How can a small protein grip a surface where methionine, valine and alanine lie interspersed with charged and polar groups? That is the problem at this site on a DUF3846 domain-containing protein from Mycobacteriales, where a helix runs beside a patch of strands. A binder has to cover the hydrophobic parts while leaving the polar ones with either water or a partner.

The target sequence: MITKTAHVFPQTGTDDTTARPDATSADVGQALRIGVDGSIDTIDLTRAQDGSYGTAICEAIGCRRYTITDVDAQTDMWIDDEGMPDLGDVEMVTATLNPLATLLLAEHREIYQPYFGVALFTGRDGERTTGLDAAHVMRLRTAAEAIASRPAHLEAFRQRVIAAVTRRA

The starting minibinder, 76 residues long: MTEEEIIKILEERAKEDPNFKKILDILKEELAADPPERAGQVYLAFYGYGRKMGLASEEDKEIFAKFMKEQFGIDV

Co-folded model of the target and the binder:
């Protein structure tokens, strides 16, 4: 799969909700960000002059280089390409695991690994990255809230990952 | 407070804000599309999305929180 690698190194990513004064709706798309803390945020992404969301995505995730996982035919998930911790570092695994994003992805496709760090969900139209329309945002937020409403399930998943890592250490 | 009562309150707010009206219409569509047992999560999604768009006053937040606690046992 082609990796849309961004070579722009953003300063440490913080969600900056300050609207750009002159951004148009054609240049702005919505995305859903799921933090490792379980936060569920709808954010605006603004296309750069080259027409790409790449810089905005790196800033939203707080990464140098993203990787993309297909969620379904209309949805992509973006995550830090360098975000998988050393699995022997149980403290870092615990701090960076994103169980909510992982389980949301698992509702849409088979997965073979947990995911780490901030996750960002965007729309897709064929090979083009798009924003999420409002109905799509609502569907994704509803699914995420449904997962979040079952904390024992999230904790069981977290414990399974930690146990697997601990066995290796 | 019933779902009918909260929807009426939200509809009165929507008269003043076309963007809120659009989001309220999407709430109604999602409520119809999801199983009834997921209604609390649909309202949570609506609240989170609507708040991000700057649609809720402090008064509206308090009314919605009371509705969620009373109807679904959910703390917002």

All structures and binding effects described here are computed, with no measurement behind them. Each step makes one or more swaps in the parent sequence, meaning the best design so far, and is compared with it.

What happens with A45T, on the binder's third helix, where alanine nestles against target M138, R141 and T142?

The swap is predicted to be severely damaging, and no reliable bound arrangement emerges. Threonine branches close to the backbone, so it probably needs more room than the target helix leaves.

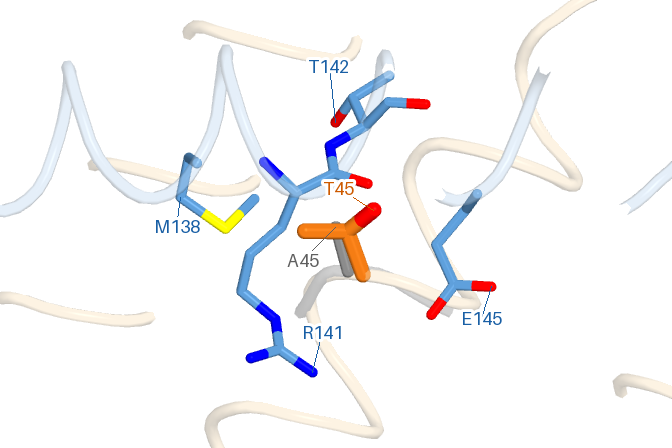
A45T is shown with the old side chain in gray, the new one in orange, and target M138, R141, T142 and E145 in blue. These views use one predicted model apiece and draw its polar contacts as dashes; a bond that most other predictions lack is treated as absent in the text.

What does Y49H do, given that this third-helix tyrosine hydrogen-bonds to target Q30 and touches T42, A134, V137 and M138?

By the score it is far inferior, and the binder cannot be placed with confidence. Smaller and more polar, histidine likely cannot span the target's strands and helix as tyrosine does.

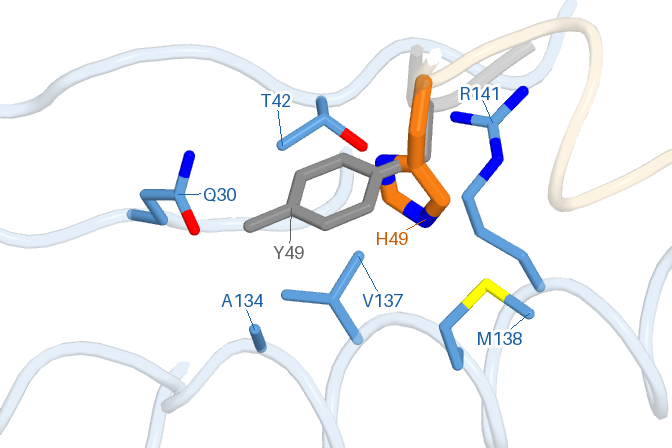
Y49H appears among target Q30, T42, A134, V137 and M138.

How does I26W fare on the second helix, where isoleucine rests on target A134, A135 and M138?

Heavy damage is predicted, with no convincing complex. Both side chains are hydrophobic, which suggests a problem of shape: the broad indole may not fit between the helices.

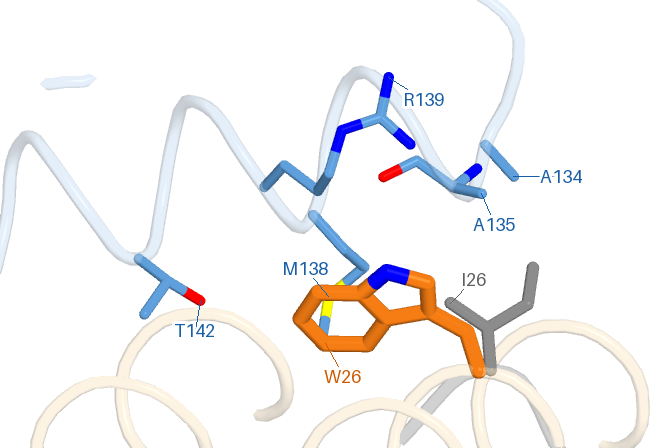
I26W is drawn beside target A134, A135 and M138.

What about Q41I, at a third-helix glutamine lying against target E145, A146 and S149?

This variant scores as greatly inferior, and its placement is uncertain. A branched hydrocarbon may be a poor match for a patch bordered by glutamate and serine.

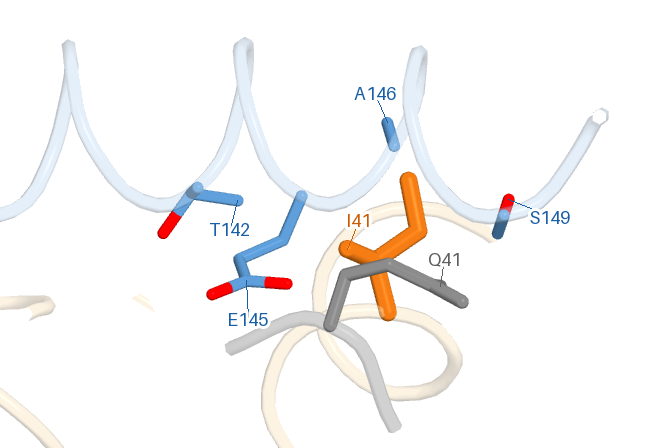
Q41I is shown near target E145, A146 and S149.

And Q41R, replacing the same glutamine beside target E145, A146 and S149?

It too is predicted to be highly damaging, leaving no dependable binding geometry. Arginine could in principle pair with E145, but perhaps its length puts the charge in an unhelpful place.

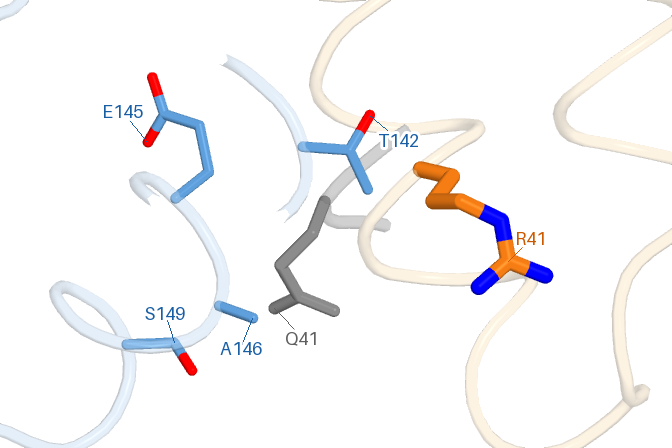
Q41R appears with target T142, E145, A146 and S149.

What follows from Y49F, where the binder's tyrosine hydrogen-bonds to target Q30 while covering T42, A134, V137 and M138?

The result is far inferior by the score, and no trustworthy complex forms in the model. Phenylalanine lacks only the hydroxyl, so the bond to Q30 probably matters. Together with the histidine result, this suggests that both the ring and its polar tip are needed.

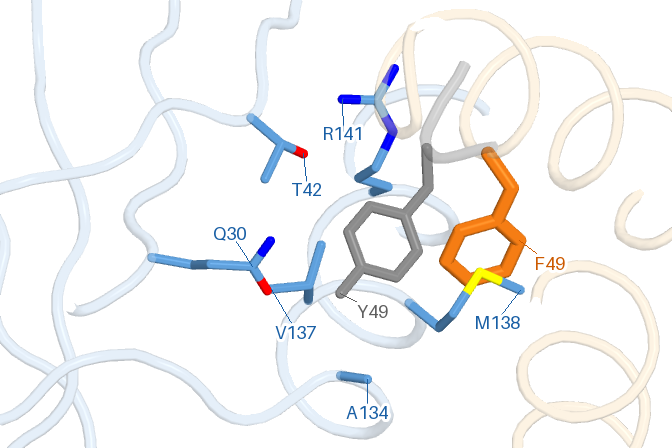
Y49F is drawn among target Q30, T42, A134, V137 and M138.

How does the third helix respond to V42Y+A45E, when the valine only grazes target M138 and T142 and the alanine sits against M138, R141 and T142?

The pair is predicted to be strongly damaging, and the binder has no well-defined position. Both swaps add bulk, and crowding may outweigh any attraction between glutamate and target R141, though neither swap can be blamed alone.

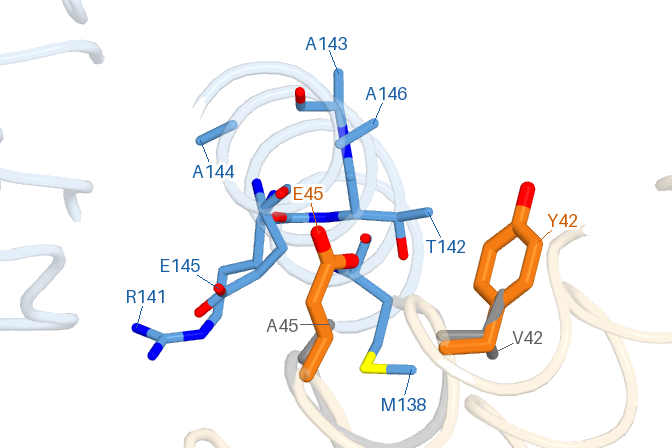
V42Y+A45E is shown with target residues including M138, R141, T142 and E145.

What is the effect of K52Y, farther along the third helix, where lysine leans on target T42?

The score rates it much inferior, with no credible docking. A long, rigid aromatic side chain may be unable to adapt to the target strand as flexible lysine can. The starting design is still the parent sequence.

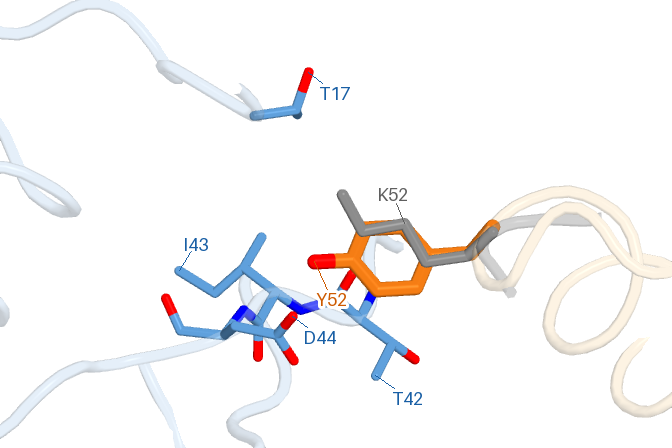
K52Y appears near target T17, T42, I43 and D44.

What comes of D34N, in a binder loop whose aspartate only brushes target T42's helical neighbor across the site, T142?

This swap is predicted to be highly advantageous, and it enters the parent sequence. Asparagine makes equally little contact with T142, while binder E30 gains a contact with target M138. Removing a negative charge may help the loop and second helix settle, but the contacts alone do not explain so large a gain.

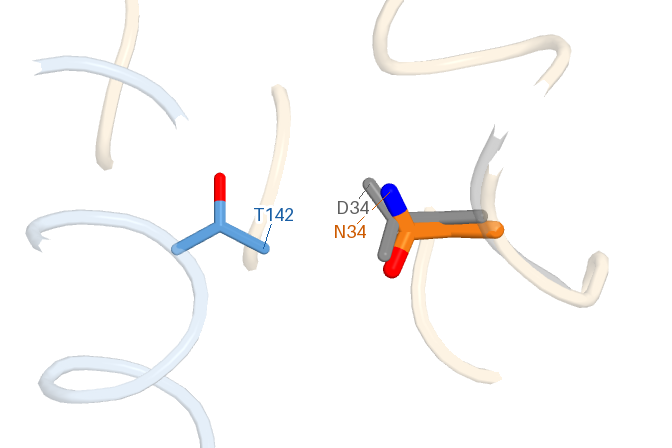
D34N is drawn beside target T142.

Where does Q41G+A45Q lead, changing the glutamine that faces target E145 and A146 and the alanine that faces M138, R141 and T142?

It is far inferior to the new parent sequence by the score, and the complex is left unresolved. Glycine removes a contacting side chain and tends to loosen helices, while glutamine may overfill the space at binder position 45. Either or both could be responsible.

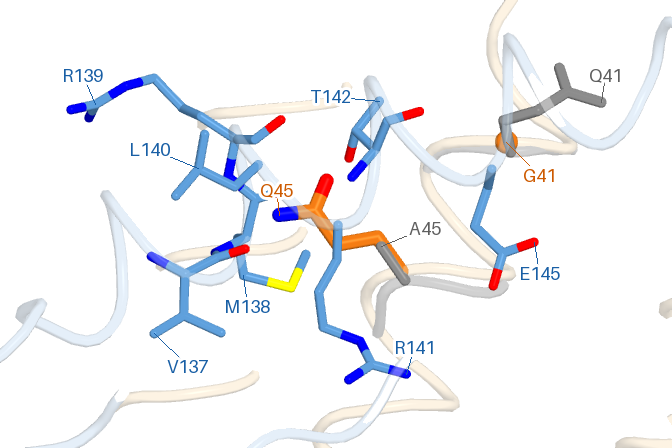
Q41G+A45Q is shown with target M138, R141, T142 and E145.

How does Q41W compare with the glutamine, which meets the target helix around E145, A146 and S149?

It is predicted to be damaging, though less drastically than the other changes at this position, and is not kept. Tryptophan touches all three residues and adds a hydrogen bond to S149, but binder A45 loses contact with target M138. The large ring may nudge the helix away from the center of the site, at a cost the extra bond does not repay.

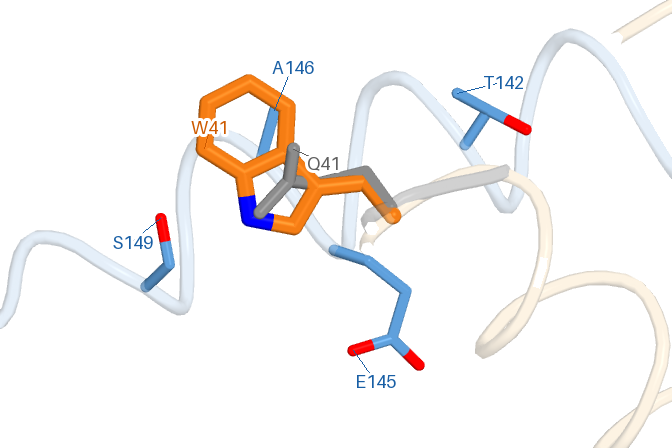
Q41W appears alongside target T142, E145, A146 and S149.

What does R38P do early in the third helix, where arginine lies on target A146?

The variant is greatly inferior by the score and cannot be docked reliably. Proline lacks arginine's reach and constrains the backbone, so it may sacrifice the contact, distort the helix, or both.

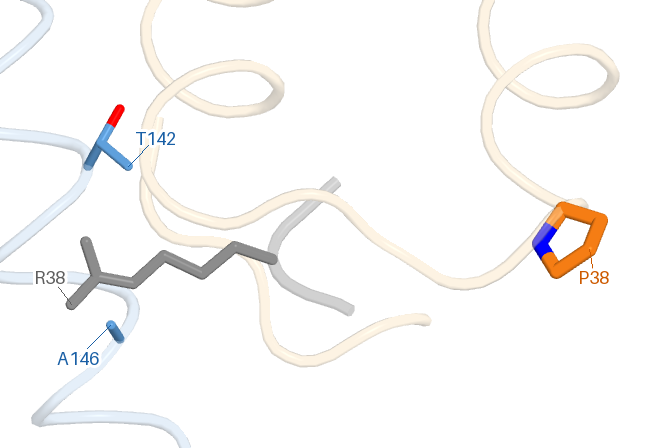
R38P is drawn with target T142 and A146.

How does Q41R behave with D34N present, again replacing the glutamine next to target E145, A146 and S149?

Once more it is predicted to be severely damaging, with no clear bound arrangement. The same result in two backgrounds suggests a local mismatch, despite the nearby opposite charge.

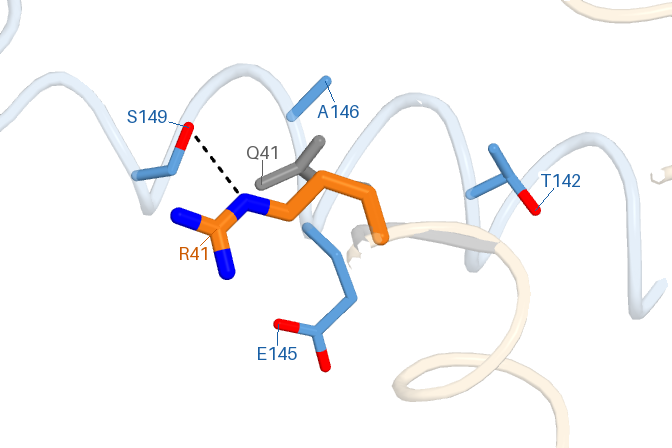
Q41R is shown beside target T142, E145, A146 and S149.

What about K52H, given that the lysine now touches target Q30 and T42 and forms a salt bridge with D44?

The swap is superior by the score and joins D34N in the parent sequence. Histidine lies against target T42 and I43 and hydrogen-bonds to both D44 and the T42 backbone, while binder Y49 picks up contact with target M138 again. A compact ring with two nitrogens seems to match the strand's polar groups at a distance that suits lysine less well and the larger tyrosine poorly.

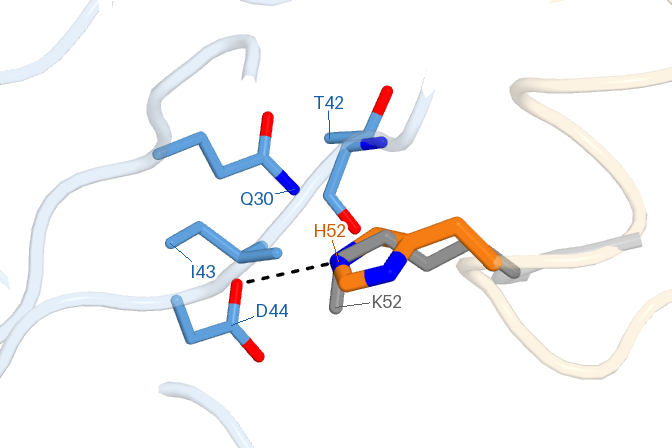
K52H appears with target Q30, T42, I43 and D44.

What results from E30Q+A56L, when the second-helix glutamate touches target M138 and R139 and the loop alanine has no lasting target contact?

The combination is predicted to be advantageous, and both swaps are kept. The binder's new Q30 stays against target M138, gives up R139 and hydrogen-bonds to the backbone of A135. Binder R38 adds a contact with target T142, while L56 makes no consistent contact. Unlike charged glutamate, glutamine can donate a hydrogen bond to a backbone carbonyl, which is a plausible reason for the gain, but this step does not separate the two swaps.

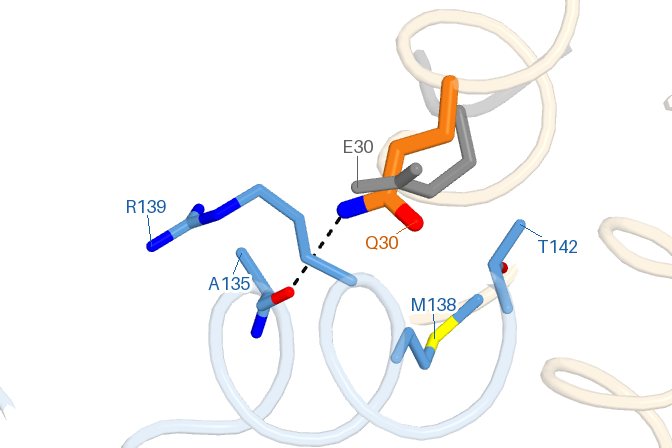
E30Q is drawn near target A135, M138, R139 and T142.

The best design overall carries E30Q+D34N+K52H+A56L and is far superior to the start by the score, with a confidently predicted interface.

Its sequence: MTEEEIIKILEERAKEDPNFKKILDILKEQLAANPPERAGQVYLAFYGYGRHMGLLSEEDKEIFAKFMKEQFGIDV

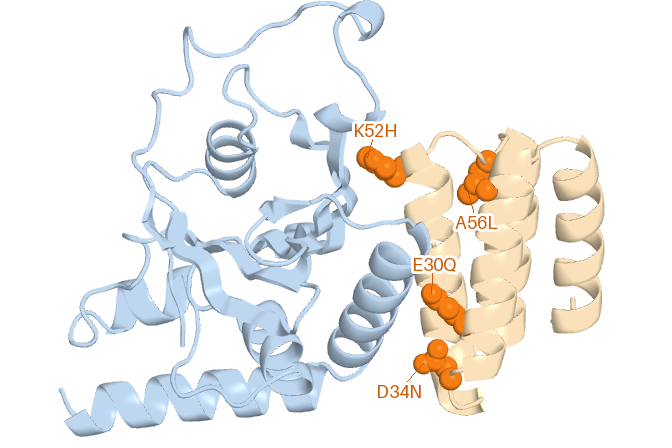
The whole final complex shows the target in pale blue, the binder in pale orange, and the side chains that differ from the start as orange spheres.

What, then, does this target want from a binder?

The predictions favor close hydrophobic packing around target M138, supplied by binder I26, A45, F46 and Y49. Position 45 does best with a small alanine, 26 with a moderate aliphatic side chain, and 49 with a tyrosine that can hydrogen-bond to target Q30. Binder R38, Q41 and L44 cover the target helix around E145 and A146, with neutral, flexible glutamine preferred at 41. Histidine at 52 provides hydrogen bonds to the target strand. A neutral amide is favored over an acid at 34 and possibly at 30, while the role of L56 remains unclear.

The predictions argue against added bulk at binder positions 26 and 45, proline at 38, tyrosine at 52, and trimming the tyrosine at 49. At 41 they disfavor isoleucine, arginine and tryptophan, where an opposite charge or an extra hydrogen bond appears to count for less than a good fit.